Interviewer: Which surface of the target, a CopC domain-containing protein from an unclassified Limnohabitans, does this 76-residue minibinder cover?

The target sequence is: MKNILAILFSSFGLSAWAGPFLVTAEEMLASHNAPPQFTSKSVAVQDAPSIELTAPKLSTPVSSPTSIELRFQPKAPSTVKPESFRVLYGAFGLDITKRLLSVAKVSEMGVFVQEASLPKGRHKLTMVVEDSAGRKGNRTVEFDVN

The starting binder is: MELRELMREFAERFGVPLPPLDEDLDDEDEELIETLRSYYEELEAAEDEDDDAIRRQAYPYLQYIYTIARARARAQ

Here is the predicted structure of the unmutated complex.
């Protein structure tokens, strides 16, 4: 009769699909239970660097996988410290920086990810970067993935 | 510091219940350790808030860390 090891194979096959996702469905779903931010007094710091999301466009739901392009705009004469770049996921602010950096190119000019896979649903990302004067700029985006 | 040690320290520091810590949580989960440290720093810096407000924020922070840690342990 057929080898029962096929049961084991099919279970592991499913987990191989989830490996390259930027966040898991469980991380996304858990983020929906966040309370209001306790200290979200994100008063804009004068002359902090700004962060522009140039791709993907968020006016319509995003297809996965997608490229991600960020552009840093420091206030001259300050420059961006690329090593300060952080990415926080969801309202709980899960720090996913290291996993993003494994697939990103980061420089003083910005961040590029060629392919980011995300589960279908609603997502929130907060990007943070410092300039050479220690001023922190941040940008939060919310979007839907098909 | 290991994730479960930091969770115990957080729970004690902010006076919130410790979730069940079972043996298959990844004590070396750097993402969760960094995230929990950022919560610790946020709550320590909130000098203007009373203790009850801090506890109301600390509890869901700790529960979130536990939820993600447990989900990761079960996906192995």

Designer: It covers a hydrophobic patch formed by the target's P35, F38, F92 and L94, bordered by the charged E26, E27, K98 and R99. The binder lays its second and third helices across this surface, and the loop between them reaches target F38. All structures and binding effects here are computed rather than measured, so they may be mistaken.

Interviewer: What does the binder mutation V16I do?

Designer: It is predicted to be harmless, with no real gain. Isoleucine adds a methyl group at a loop position where neither side chain keeps contact with the target. The starting design remains the current lead.

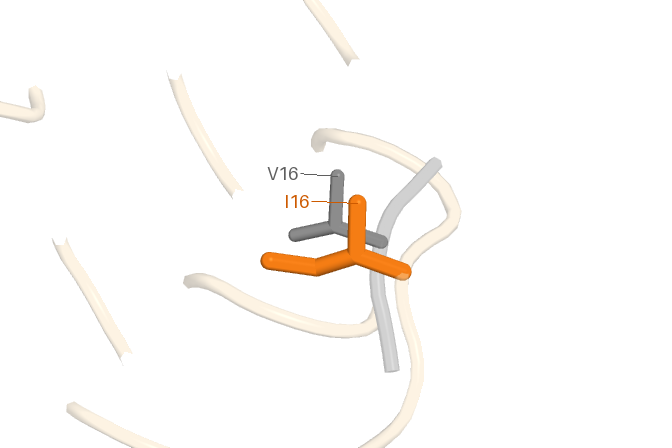
V16I is shown with the old side chain gray and the new one orange; target residues, blue in close-ups, are too distant to appear. Each close-up shows one of several predicted models, with close polar atoms joined by dashes; the text counts only contacts that most of the models share.

Interviewer: How about E31N/A71K?

Designer: Predicted binding is much weaker. In the current lead, E31 on helix 2 forms a salt bridge with target R99, and A71 on helix 3 rests against target E26. Asparagine removes a charge and lysine adds bulk, so either could be responsible. The variant cannot be placed reliably on the target, which leaves its new contacts unknown.

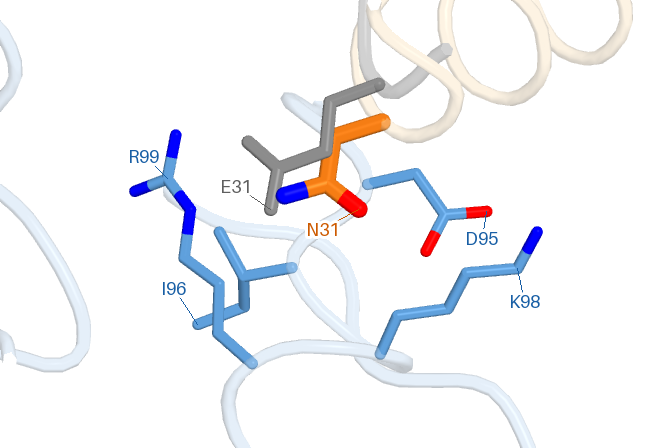
E31N is shown with target D95, I96, K98 and R99.

Interviewer: What happens with E30Q/E31Q?

Designer: The predicted effect is negative. These helix 2 glutamates pair with target K98 and R99, respectively. Q30 loses its contact, while Q31 touches target L94 and hydrogen bonds to target R99 and the backbone of D95. Glutamine is about the size of glutamate, so the result suggests that charge matters at one or both positions.

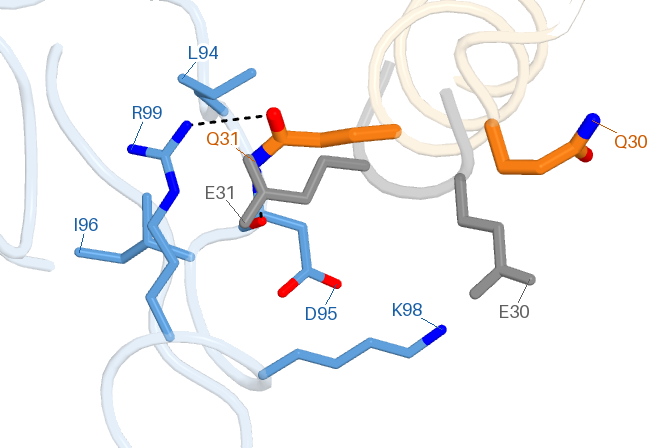
E30Q/E31Q appears beside target L94, D95, K98 and R99.

Interviewer: And P60G/Y66V, both in helix 3?

Designer: That pair is predicted to improve binding and becomes the current lead. Binder P60 sits against target P35 and F92, whereas glycine only grazes F92, and binder Q57 gains contact with target P36. Position 66 has no lasting contact before or after. Removing a proline may let the helix settle differently, but the two mutations cannot be credited separately.

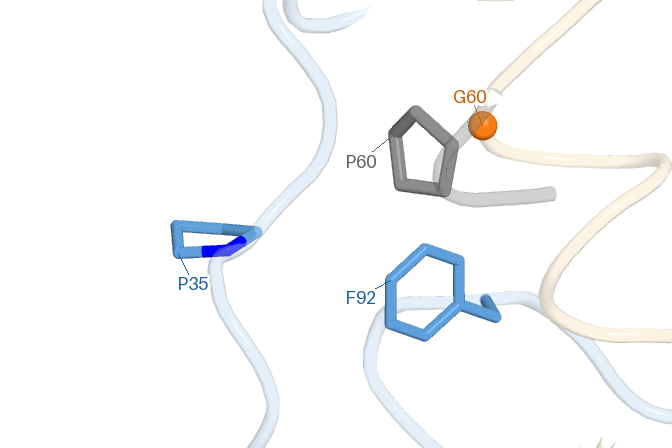
P60G is drawn with target P35 and F92.

Interviewer: What does Y61F do on that background?

Designer: Predicted binding is stronger, so it is carried forward. Either ring on helix 3 lies against target F92, but phenylalanine lacks the hydroxyl, which may suit this nonpolar neighbor better. Binder Y39 also switches its hydrogen bond from the backbone of target F92 to target Q37. Binder Q57 trades packing against target P36 for hydrogen bonds to that residue's backbone and to Q37, while binder Y64 leaves target L94.

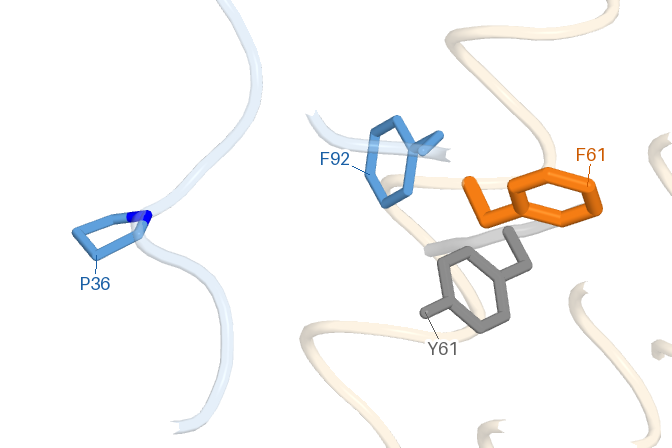
Y61F is shown alongside target P36 and F92.

Interviewer: How does E31M/F61V fare?

Designer: It is computed to be highly unfavorable. M31 exchanges the salt bridge for packing against target L94, I96 and R99. V61 only brushes target F38 and F92, giving up the ring's close contact, and the binder shifts its pose. Both the lost charge pair and the lost aromatic packing are plausible causes.

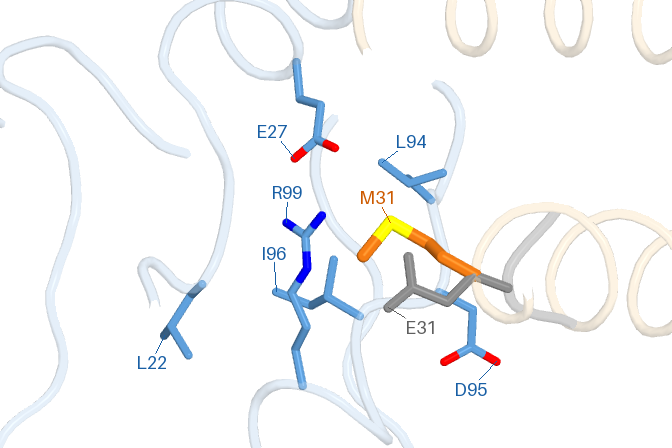
E31M appears among target residues including E27, L94, I96 and R99.

Interviewer: What about E31A/L32I in helix 2?

Designer: This variant is predicted to impair binding severely. Alanine cannot pair with target R99 and hardly reaches target D95. Binder position 32 loses its faint contact with target L94, and binder E34 moves off target D95. Binder L43 gains contact with target F38, apparently too little to compensate.

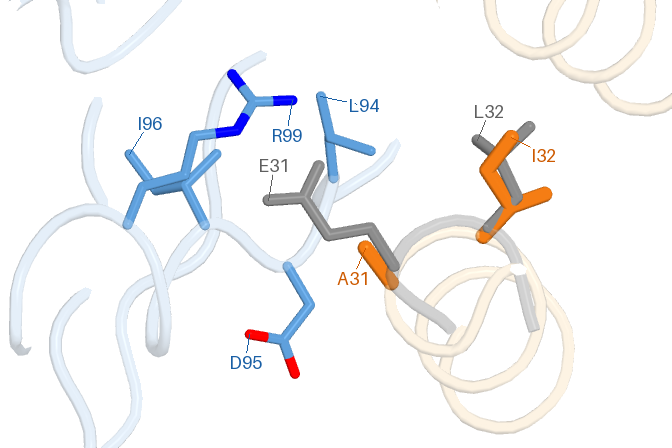
E31A/L32I is drawn with target L94, D95, I96 and R99.

Interviewer: And if L32I comes with A71G instead?

Designer: Predicted binding is weaker than for the current lead. I32 again has no stable contact, and G71 lacks the methyl group that meets target E26. Glycine may also loosen the helix. Since both variants contain L32I, the milder loss here hints that E31A accounts for much of the previous one.

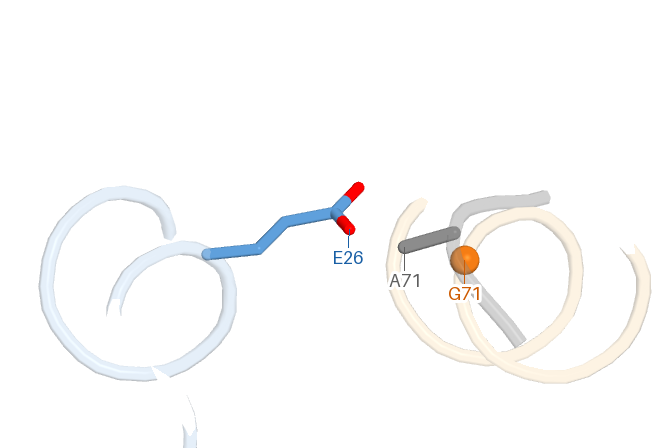
A71G is shown next to target E26.

Interviewer: What comes of E49D/Y64K?

Designer: The predicted effect is strongly negative. In the binder's loop, the shorter D49 nearly loses target F38. On helix 3, Y64 lies against target A30 and F92; lysine still meets F92 and hydrogen bonds to the backbone of A30. Despite some new packing elsewhere, binder Y39 loses target Q37 and F92, and binder Q57 loses its bond to Q37. A flexible, charged chain may replace the ring poorly, though D49 could contribute too.

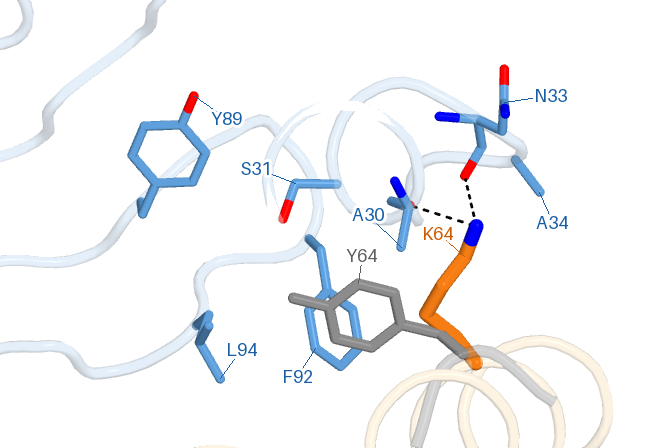
Y64K appears with target residues including A30, A34, F92 and L94.

Interviewer: How does E31D/F61Y compare?

Designer: Predicted binding is far weaker. Yet D31 keeps the salt bridge to target R99, and Y61 still meets target F92. Restoring tyrosine undoes the earlier gain, and binder Y39 turns from target Q37 back to the backbone of F92. The size of the drop suggests that aspartate also costs something, perhaps because its shorter reach constrains the charge pair.

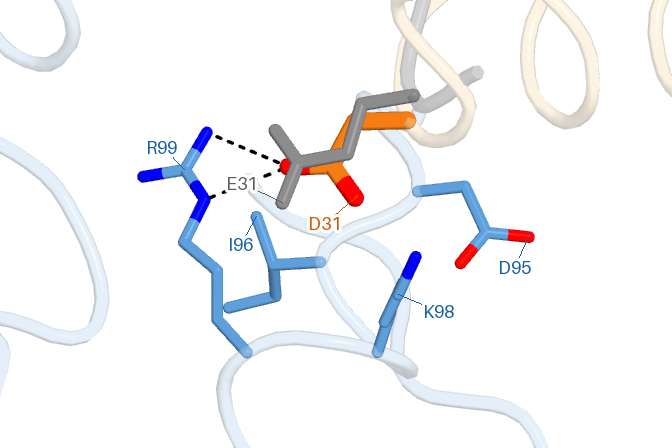
E31D is drawn beside target D95, I96, K98 and R99.

Interviewer: What does R74W change?

Designer: Predicted binding is essentially unchanged. Neither arginine nor tryptophan engages the target consistently from this spot near the end of helix 3, so the large ring seems to have nothing to grip. The mutation is not kept.

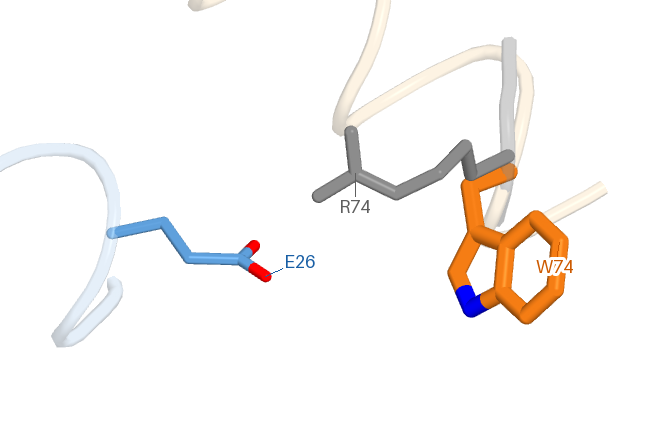
R74W is shown with target E26.

Interviewer: And E49G/R74H?

Designer: Together they are predicted to be harmful. Glycine removes the loop side chain that leans on target F38, although binder Q57 gains some packing against target Q37. Position 74 still has no contact. That makes E49G the likelier cause, through lost packing or a looser loop, but it is not tested alone.

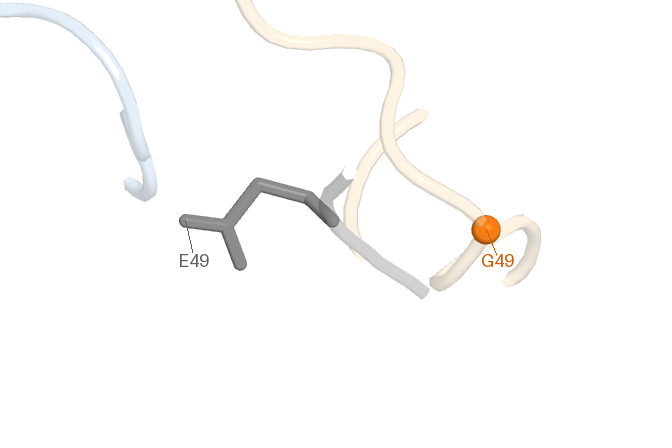
E49G is shown with the old binder laid onto the new pose and no target residue near enough to draw.

Interviewer: What is the effect of F61I alone?

Designer: It is computed to be very unfavorable. Isoleucine scarcely reaches target F92, where phenylalanine makes close contact. Other contacts rearrange: binder T35 moves from target L94 to F92, and binder Q57 loses its hydrogen bonds to target P36 and Q37. Hydrophobicity alone seems insufficient here, and a side chain that branches near the backbone probably lacks the necessary reach and shape.

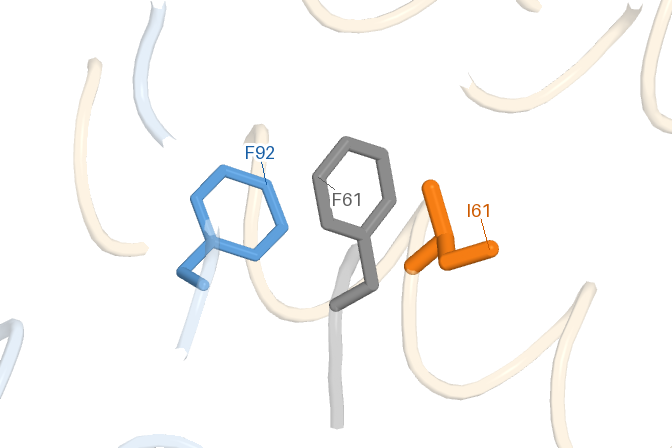
F61I appears next to target F92.

Interviewer: Where does A46V/Q57M leave the design?

Designer: The pair is predicted to be helpful, making this the current lead. Loop position 46 still meets target F38, now with a larger side chain. On helix 3, Q57 touches target F38 and hydrogen bonds to P36 and Q37, whereas methionine lies across target P35, Q37, F38 and F92. Binder L43 also gains contact with F38. Broader nonpolar packing may outweigh the lost hydrogen bonds, though each mutation's share is unknown.

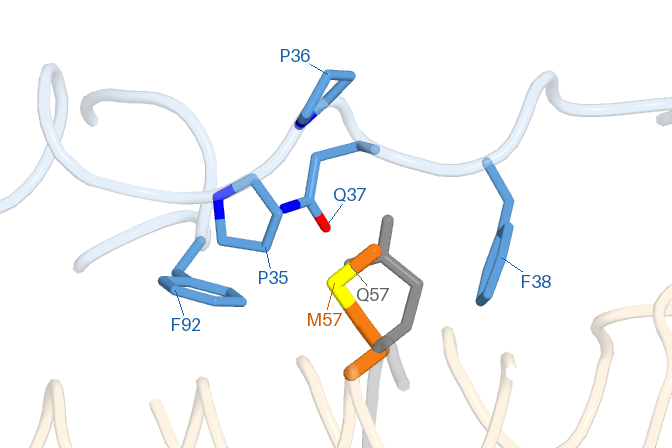
Q57M is drawn with target P35, P36, Q37, F38 and F92.

Interviewer: What about F61L?

Designer: It is predicted to impair binding. Leucine contacts target F92 just as phenylalanine does, so the contacts alone do not explain the loss. A flat ring may simply fit against the target's ring better. The current lead keeps F61.

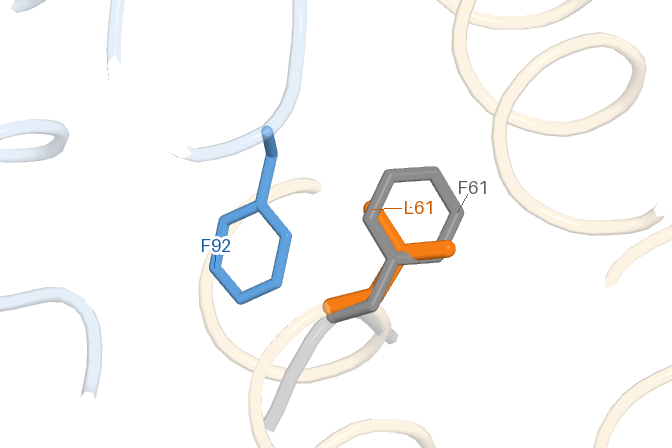
F61L is shown beside target F92.

Interviewer: How does Y64M turn out?

Designer: Predicted binding becomes much weaker. Methionine retains tyrosine's contacts with target A30 and F92, and binder I68 gains target L94. However, binder Y39 loses its hydrogen bond to target Q37, and binder E49 and A53 lose target F38. The rigid ring may help hold the binder at an angle that supports these other contacts.

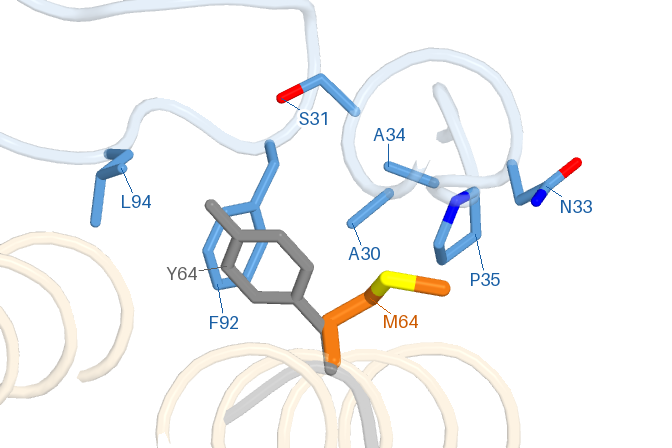
Y64M appears among target residues including A30, P35, F92 and L94.

Interviewer: What follows from S38P/Y39H in helix 2?

Designer: A large negative effect is predicted. Binder Y39 hydrogen bonds to target Q37 and rests on target F92, while the smaller histidine only skims both. P38 loses serine's marginal contact with target L88, and binder E34 and M57 lose target D95 and P35, respectively. Proline may also distort the helix, so the loss cannot be assigned to histidine alone.

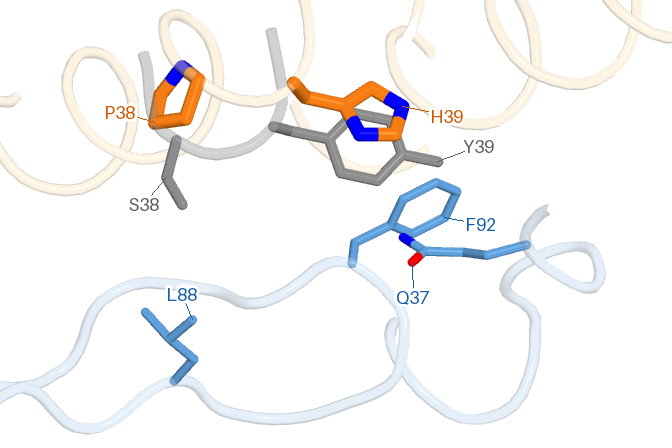
S38P/Y39H is drawn with target Q37, L88 and F92.

Interviewer: And T35Q/S38D?

Designer: That combination is predicted to be very harmful, and no reliable bound arrangement emerges. In the current lead, T35 on helix 2 sits against target L94 and hydrogen bonds to the backbone of target D95. Glutamine may be too long for that fit, and D38 may put an unwelcome charge near target L88. Both explanations remain tentative.

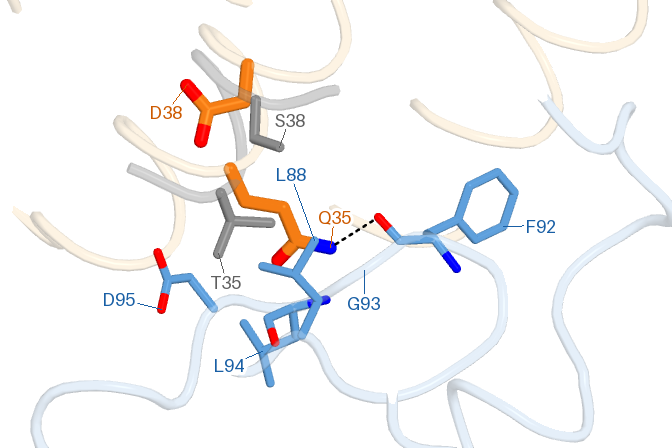
T35Q/S38D is shown with target L88, F92, G93, L94 and D95.

Interviewer: Which design is best overall?

Designer: The one carrying A46V/Q57M/P60G/Y61F/Y66V. Its predicted binding is far stronger than the starting design's, and its interface is modelled with confidence.

Its sequence is: MELRELMREFAERFGVPLPPLDEDLDDEDEELIETLRSYYEELEAVEDEDDDAIRRMAYGFLQYIVTIARARARAQ

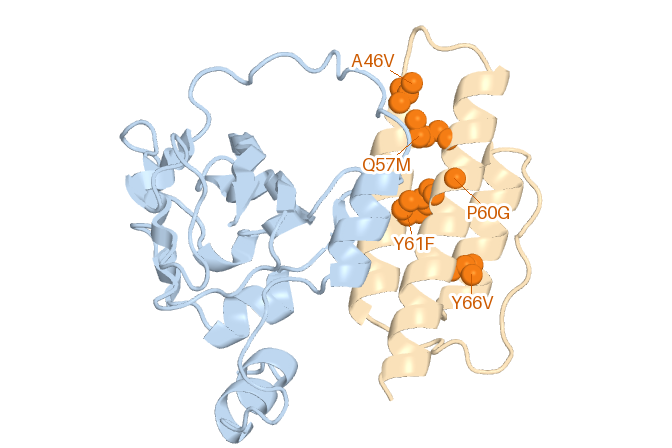
The final complex has the target in pale blue, the binder in pale orange, and side chains that differ from the start as orange spheres.

Interviewer: So what does this target want from a binder?

Designer: The predictions favor aromatic side chains around target F92. The clearest evidence is at binder position 61, where phenylalanine outperforms tyrosine, leucine and isoleucine, and at 64, where tyrosine outperforms methionine. Binder Y39 adds another ring and a hydrogen bond to target Q37. Around target F38, they favor packing from binder L43, V46, E49, A53 and I54, with M57 spanning both target phenylalanines.

At the polar edge, they favor binder glutamates at 30 and 31 facing target K98 and R99, and the compact T35 against target L94 and D95, although this evidence comes from paired mutations. Binder D48 and R72 add modelled salt bridges to target K41 and E27 that no variant probes.

The predictions argue against replacing the rings at 61 and 64 with aliphatic chains. Less directly, they also disfavor neutralizing or shortening binder E31, trimming E49, changing A71 to lysine or glycine, and putting proline into helix 2.